# Tuning a helical minibinder against a phage minor tail protein

The target is the minor tail protein from Phrappuccinovirus, or possibly one domain of it: MNWELVLTSTAIATVLSTVVAGWFARPKQKSEARKFDTDADLAVTDLNVRHAREEADRAQAAREEAERSRNACRQSLVRSLDLSDVILDAFERMIAVLRAGRLPTPDEIDEIVSETIVPTRRTVRELRP

The starting design was an 84-residue minibinder: MDKKDTKKRAKKKIFILVSIAEIIVRFIYKAFKSLKKKPESSSFSDKEPQKKVAKVILKILEFIKILLRLLRKKLKKALDEFDD

Predicted structure:
């Protein structure tokens, strides 16, 4: 996703278009009117540049915040996948014991509980606000 | 808006995973307690009632494992879509 490139490119294009428009709007033959128009044009151009810079700064800040949020969400998904793998491995071990015709010992049950419940509760606590 | 929806989806998937894990662990606990209540022999070979209980527990665990694999597949798909 290249939304940050789109926002930055838009801001730069806006600034460049404003400068180019100012250059082409100045015929040399109207020096007195041009001088008065030039002072007003410079003030409008400066205001436009400041607004474009402020928009670019806001866009960059929004991009950085979105990037942090995206990384946090992705990390949550990775943790969830790791947790699901841990739970599946624990269940496969229990199934294997039962398929062998053996009852699980209390130590095996306690190990499975500590491997599944404790990490799951920790992960939920970390994800809740 | 998109940021809030993504975070909400992650929390929902974690909550589902937690609920399944708690159910599964409590089921294992109950299954172990049920098997422990028949103390005559620790071996399956001589006890038809213990063999029946172990077989039922095994089938329930296999069913829950299938459900967990489906949940894992959905989480994997969500991660792949997130990386796109």
């Amino acid at each position: 996703m290249n939304w940050e490139l789109v926002l930055t490119s838009t801001a730069i294009a806006t600034v460049l278009s404003t400068v180019v428009a100012g250059w082409f709007a100045r015929p040399k033959q109207k020096s007195e009117a041009r001088k008065f128009d030039t002072d007003a044009d410079l003030a409008v151009t400066d205001l436009n540049v400041r607004h474009a810079r402020e928009e670019a700064d806001r866009a960059q800040a929004a991009r950085e915040e979105a990037e942090r949020s995206r990384n946090a969400c992705r990390q949550s998904l990775v943790r969830s996948l790791d947790l699901s793998d841990v739970i599946l491995d624990a269940f496969e071990r229990m199934i294997a014991v039962l398929r062998a015709g053996r009852l699980p010992t209390p130590d095996e049950i306690d190990e499975i509980v500590s491997e599944t419940i404790v990490p799951t509760r920790r992960t939920v606590r970390e994800l809740r606000p | 808006m998109d940021k809030k929806d993504t975070k909400k989806r992650a929390k929902k998937k974690i909550f589902i995973l937690v609920s399944i894990a708690e159910i599964i662990v409590r089921f294992i606990y109950k299954a172990f307690k049920s098997l422990k209540k028949k103390p005559e022999s620790s071996s399956f070979s001589d006890k038809e009632p213990q063999k029946k209980v172990a077989k039922v527990i095994l089938k329930i665990l296999e069913f829950i494992k299938i459900l967990l694999r489906l949940l894992r597949k959905k989480l994997k798909k969500a991660l792949d879509e997130f990386d796109d």

The site ran along the target's helices, from R70 to L127. The binder's helix 2 lay against target L77, L81, L88, F91, I95 and L98, with salt bridges to R74, D85, E92 and R99. Helix 1 also reached target F91, along with the loop at L103 and the stretch from I109 to L127. All structures and binding effects here were computed, not measured.

## 1. P39V

P39V was predicted to enhance affinity. The proline in binder helix 1 had no steady contact, whereas valine packed against target T105 and P106. The pose shifted too, taking binder F32 from target P104 and I109 to F91. The new packing may have helped, as may removing a proline from a helix. This became the working design.

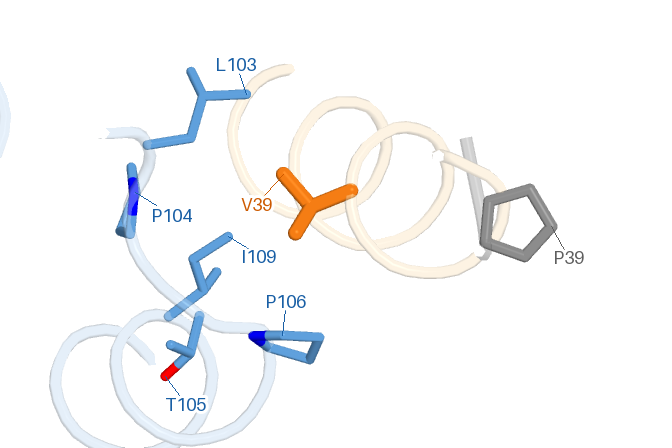
P39V near target L103, T105 and P106, with the old side chain gray, the new one orange and target residues blue. Throughout, dashed lines are the polar contacts of just the one model drawn; only those that persist from model to model count as bonds in the text.

## 2. L61I + L75F + A78S + F82L

With the working design as the baseline, these helix 2 mutations lowered predicted affinity and were dropped. Binder I61 no longer reached target L98, and L82 lost target L77 while gaining a backbone hydrogen bond to R70. Binder F75 kept the leucine's partners, and S78 only grazed the target, as alanine had. The pose also moved, so no single cause stood out.

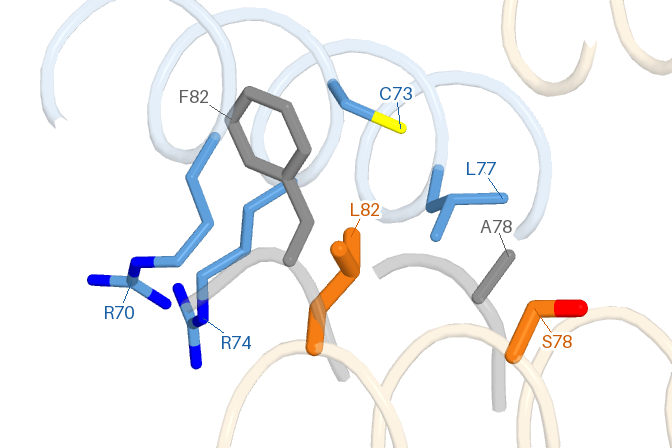
F82L and A78S beside target R70, C73, R74 and L77.

## 3. K7I + R26D + L68M

K7I + R26D + L68M gave a binder predicted to bind about as strongly as the working design, which stayed. Binder I7 found target W3, and M68 traded target F91 for S84 and I87. Binder R26 had sat near the like-charged target R128, while aspartate formed salt bridges with R121 and R125. That looked like better charge matching, but the set brought no net gain.

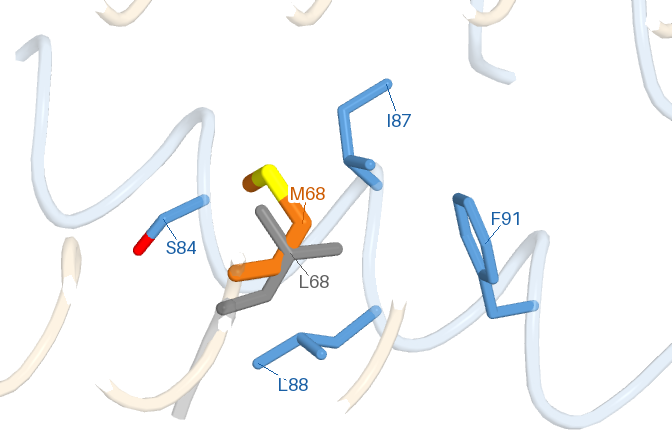
L68M among target S84, I87, L88 and F91.

## 4. V39I + F82Y + D84Q

This combination seemed to leave predicted affinity intact and was not kept. Binder I39 held target P106 and exchanged T105 for L103 and P104. Y82 hydrogen-bonded to the backbone of target R70 but lost L77. Binder position 84, in a loop, had no steady contact either way. The changes looked like an even trade.

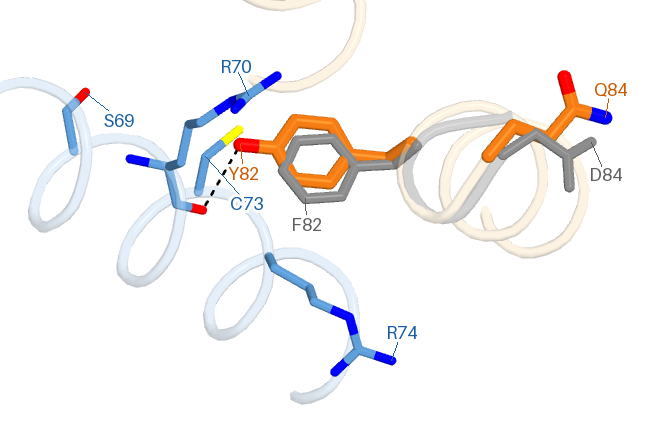
F82Y and D84Q, shown with target S69, R70, C73 and R74.

## 5. L61E

Relative to the working design, L61E sharply lowered predicted affinity and was rejected. The leucine in binder helix 2 had nestled against target F91, M94, I95 and L98. With glutamate, no reliable pose emerged. The likely reason was the cost of stripping water from a carboxylate and placing it among hydrophobic side chains that cannot offset its charge.

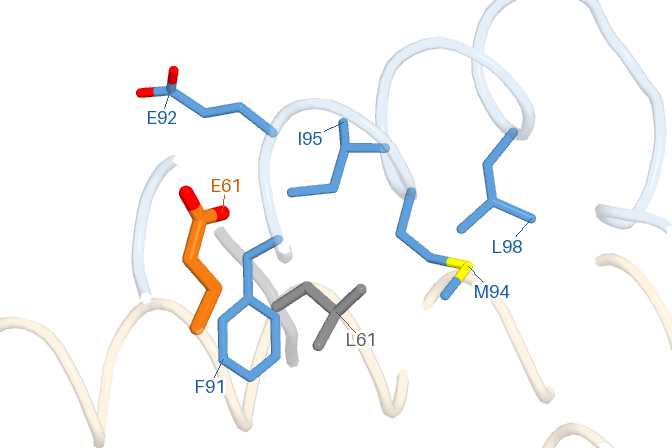
L61E at target F91, M94, I95 and L98.

## 6. A21L + L61F + F82V

The binder carrying A21L + L61F + F82V was predicted to bind more strongly and became the working design. In helix 1, L21 packed against target S80, which alanine had only brushed. F61 kept the whole hydrophobic patch from target F91 to L98. V82 gave up target C73 and L77 but made a backbone hydrogen bond to R70, and binder A78 settled against L77. Fuller packing at position 21 was a plausible contributor, though none of the mutations was tested alone.

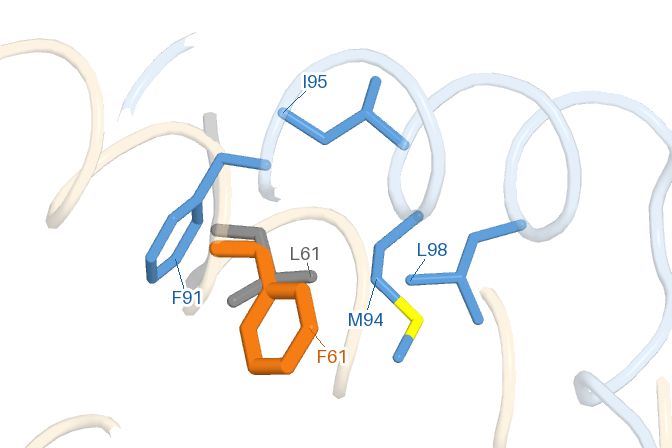
L61F against target F91, M94, I95 and L98.

## 7. A54R

A54R appeared to leave predicted affinity unchanged and was set aside. Alanine in binder helix 2 had touched target R102. Arginine extended over L98, G101, R102 and L103 and hydrogen-bonded to the L98 backbone. However, binder Q50 and K51 lost contacts with that same target loop, which may have cancelled the gain.

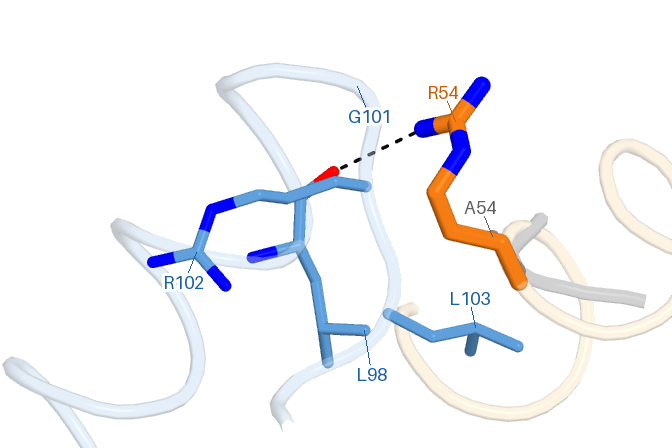
A54R beside target L98, G101, R102 and L103.

## 8. S19Q + K36L + A54M + I57F

Against the working design, these mutations greatly reduced predicted affinity and were discarded. Binder L36 retained target P106 and I109 but lost the lysine's salt bridge to D110. F57 barely reached target L98, where isoleucine had packed. M54 spread along the target loop, Q19 remained marginal, and the pose shifted. The lost charge pair and looser L98 packing were both reasonable suspects.

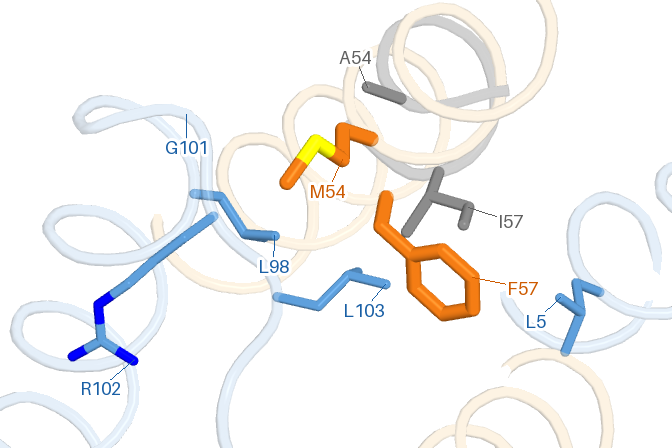
A54M and I57F near target L98, G101, R102 and L103.

## 9. I14T

With I14T, the binder was expected to bind about as well as the working design, which was retained. Threonine in helix 1 packed against target C73 and L77, just as isoleucine had. Both residues are beta-branched, so a similar shape may have been enough despite the added hydroxyl.

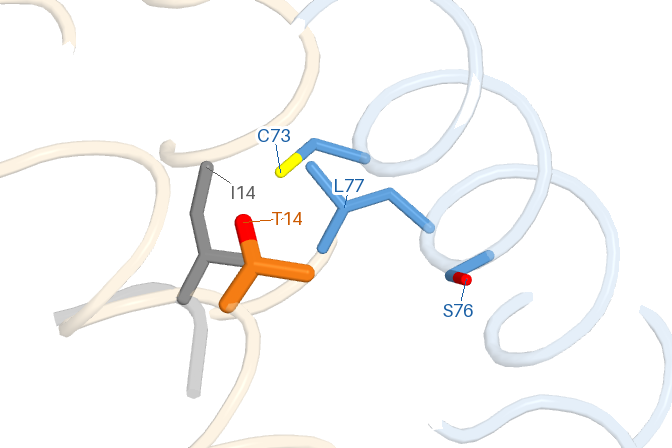
I14T next to target C73, S76 and L77.

## 10. F32L + E62F + R72M

F32L + E62F + R72M left predicted affinity roughly intact and was not carried forward. Binder L32 lost target F91, M94 and I117, keeping V113 and adding I109. F62 and M72 gave up salt bridges to target R99 and D85, respectively. Either those interactions mattered little, or new helix 1 packing against target I117, V118 and V124 compensated.

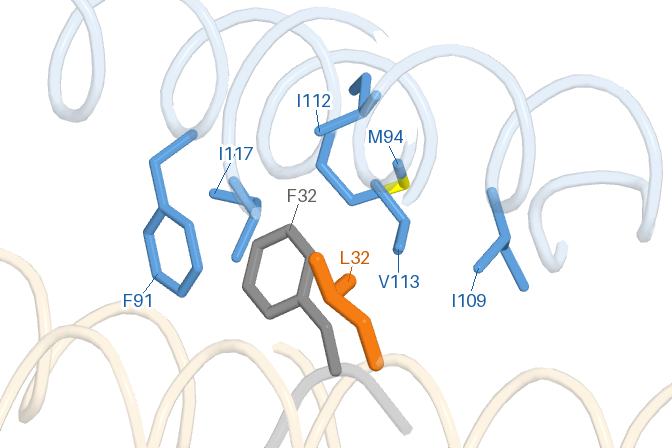
F32L among target F91, M94, I109, V113 and I117.

## 11. K11T + K36W + L79M + D83E

Compared with the working design, this set cut predicted affinity severely and was rejected. No trustworthy pose was found, so only the old contacts offered clues. Binder K11 had hydrogen-bonded to target S69, K36 had paired with D110, L79 had packed on L77, V78 and L81, and D83 had paired with R74. As in design 8, K36 was replaced, which made it a suspect without establishing its role.

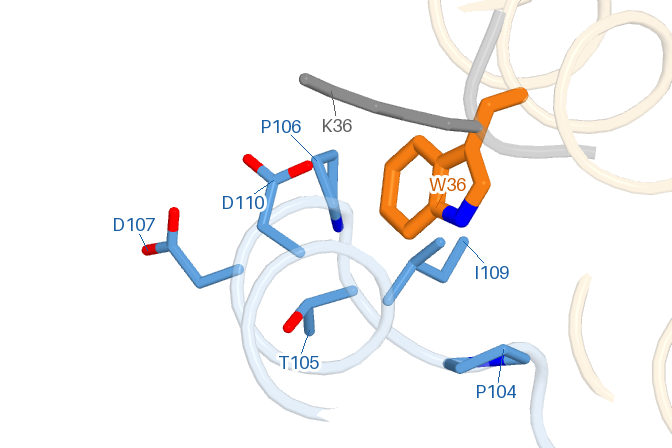
K36W overlaid near target P106, I109 and D110.

## 12. I28Y

The I28Y binder was predicted to match the working design, so isoleucine stayed. The larger ring in helix 1 kept target F91 and added I87, A90 and V118. Meanwhile, binder Y29 lost target R121 and F32 lost I117. There was apparently room for an aromatic here, but filling it gave no net benefit.

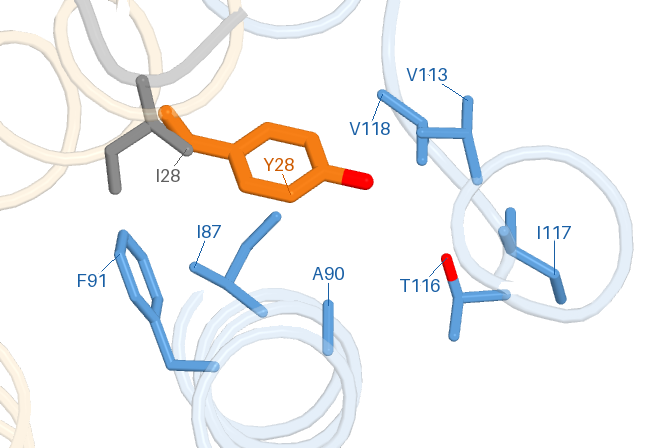
I28Y among target I87, A90, F91 and V118.

## 13. Q50I + A54F + K65M + R72Y

These helix 2 mutations were predicted to diminish affinity greatly and were dropped. Binder I50 lost the glutamine's hold on the target loop, including a hydrogen bond to the L103 backbone, while F54 moved from target R102 to L103. M65 and Y72 still packed but gave up salt bridges to target E92 and D85. The pose shifted as well. Design 10 had tolerated losing both the L103 hydrogen bond and the D85 bridge, pointing toward K65M, A54F or the accumulated changes.

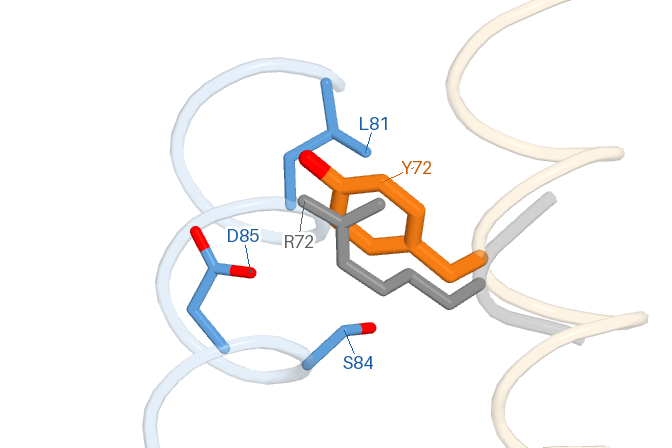
R72Y beside target L81, S84 and D85.

## 14. I28K + V39L + A54F + L79F

With the working design as the reference, this combination lowered predicted affinity drastically and was discarded. The complex could not be modelled with confidence. I28K put a charge where the binder had packed on target F91, recalling L61E. The other mutations enlarged residues facing target L103 and P106 (V39), R102 (A54), and L77, V78 and L81 (L79), so crowding was also possible.

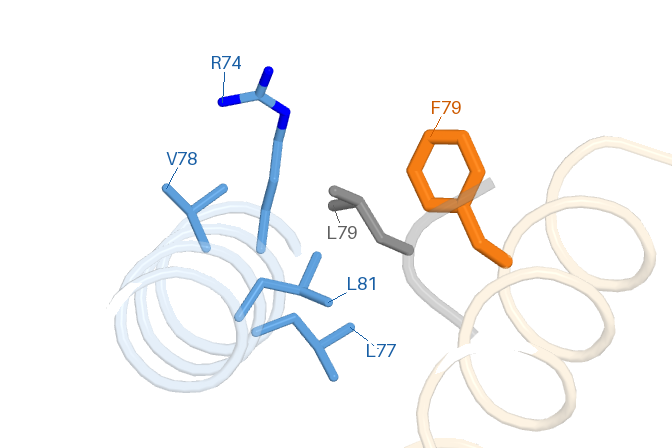
L79F overlaid near target R74, L77, V78 and L81.

## 15. E40R

E40R yielded a binder expected to bind about as strongly as the working design, and it was not adopted. Glutamate in helix 1 had rested against target P106, which arginine only skimmed. Neither formed a salt bridge with the target, which may explain why reversing the charge mattered so little.

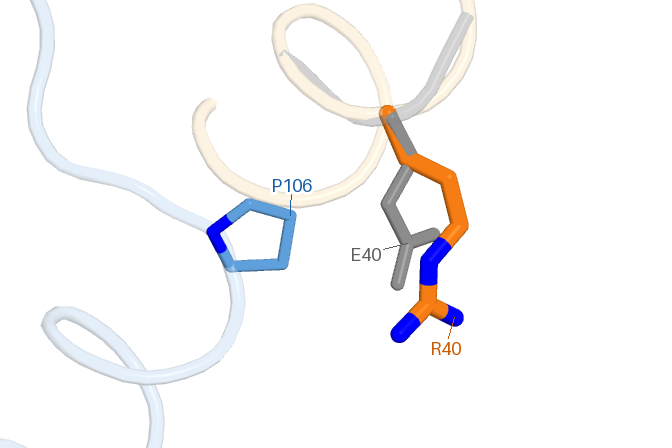
E40R next to target P106.

## 16. F32S

F32S seemed to leave predicted affinity intact, and the working design stood. Phenylalanine in helix 1 had packed against target F91, M94, V113 and I117, while serine made only glancing contact with I109 and V113. The contacts did not explain this tolerance, but together with design 10 it suggested that the ring was dispensable.

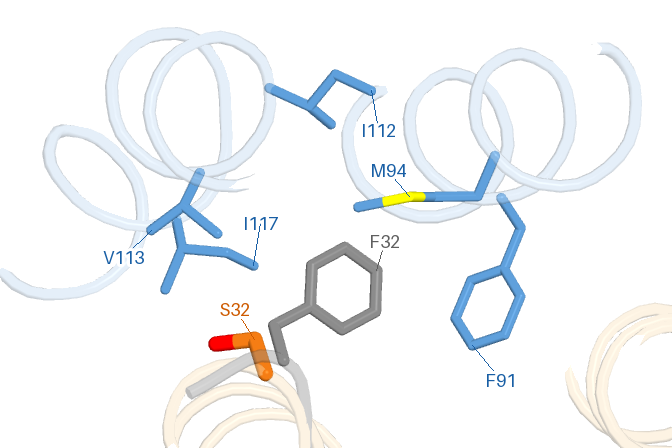
F32S near target F91, M94, V113 and I117.

## 17. Y29E + F32L + F61I + R69Y

Relative to the working design, these mutations raised predicted affinity and were kept. Binder E29 lost target V113 but still packed on I117 and R121, adding a salt bridge to R121. L32 retained target M94 and V113, I61 kept F91, M94 and I95 without L98, and Y69 rested on L88 as arginine had. An acid suited this arginine-rich stretch, although design 3 had formed a bridge to R121 with no net gain, and Y29E was never tested alone.

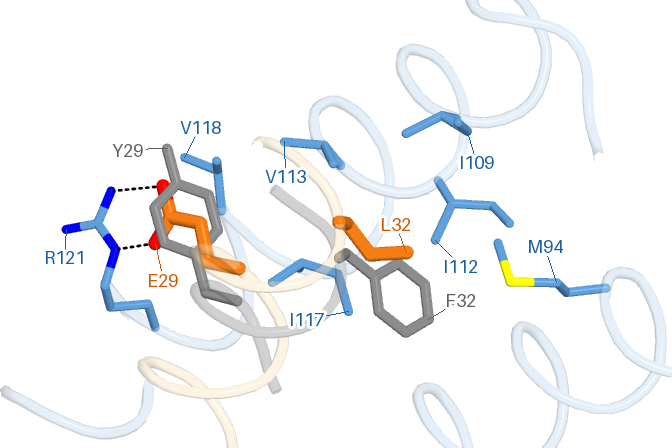
F32L and Y29E beside target M94, V113, I117 and R121.

## The final design and the target's preferences

Design 17 was the best overall, with a confidently modelled interface and far stronger predicted binding than the start. Its net mutations were A21L + Y29E + F32L + P39V + L61I + R69Y + F82V.

Final sequence: MDKKDTKKRAKKKIFILVSILEIIVRFIEKALKSLKKKVESSSFSDKEPQKKVAKVILKIIEFIKILLYLLRKKLKKALDEVDD

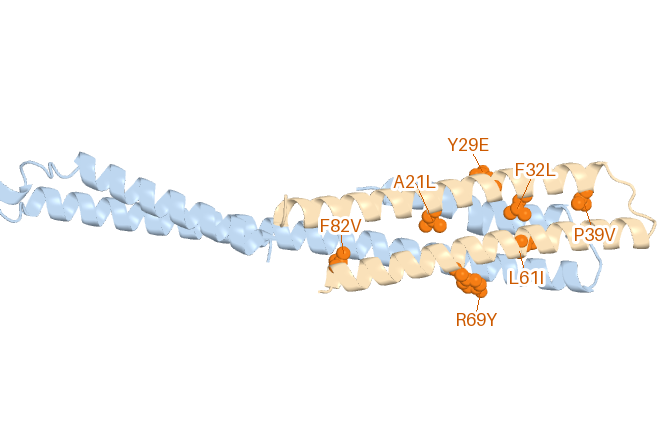
The final complex, with the target pale blue, the binder pale orange and side chains that differ from the start as orange spheres.

Above all, the predictions favored hydrophobic cover for target F91, M94, I95 and L98, supplied by binder I28, I57, L58, I61 and I64. Leucine, phenylalanine and isoleucine at binder position 61 each appeared in an improved design. At position 39, facing target P106, valine beat proline, and isoleucine was tolerated. L21 against target S80 and V124, and V82 against R74, were favored only as part of a group.

Around that core, the favored designs had complementary charges: binder E29 with target R121, K36 with D110, and K65 with E92. None was tested alone, but every design replacing K36 or K65 fared much worse in the predictions, as did those replacing L79, which faced target L77 and V78. Binder positions 14, 32 and 40 tolerated very different side chains, and extra contacts from positions 28 and 54 brought no predicted gain.

The clearest thing to avoid was an acid at binder position 61. More tentatively, the predictions argued against lysine at 28 and large hydrophobic residues at 54, both seen only alongside other mutations.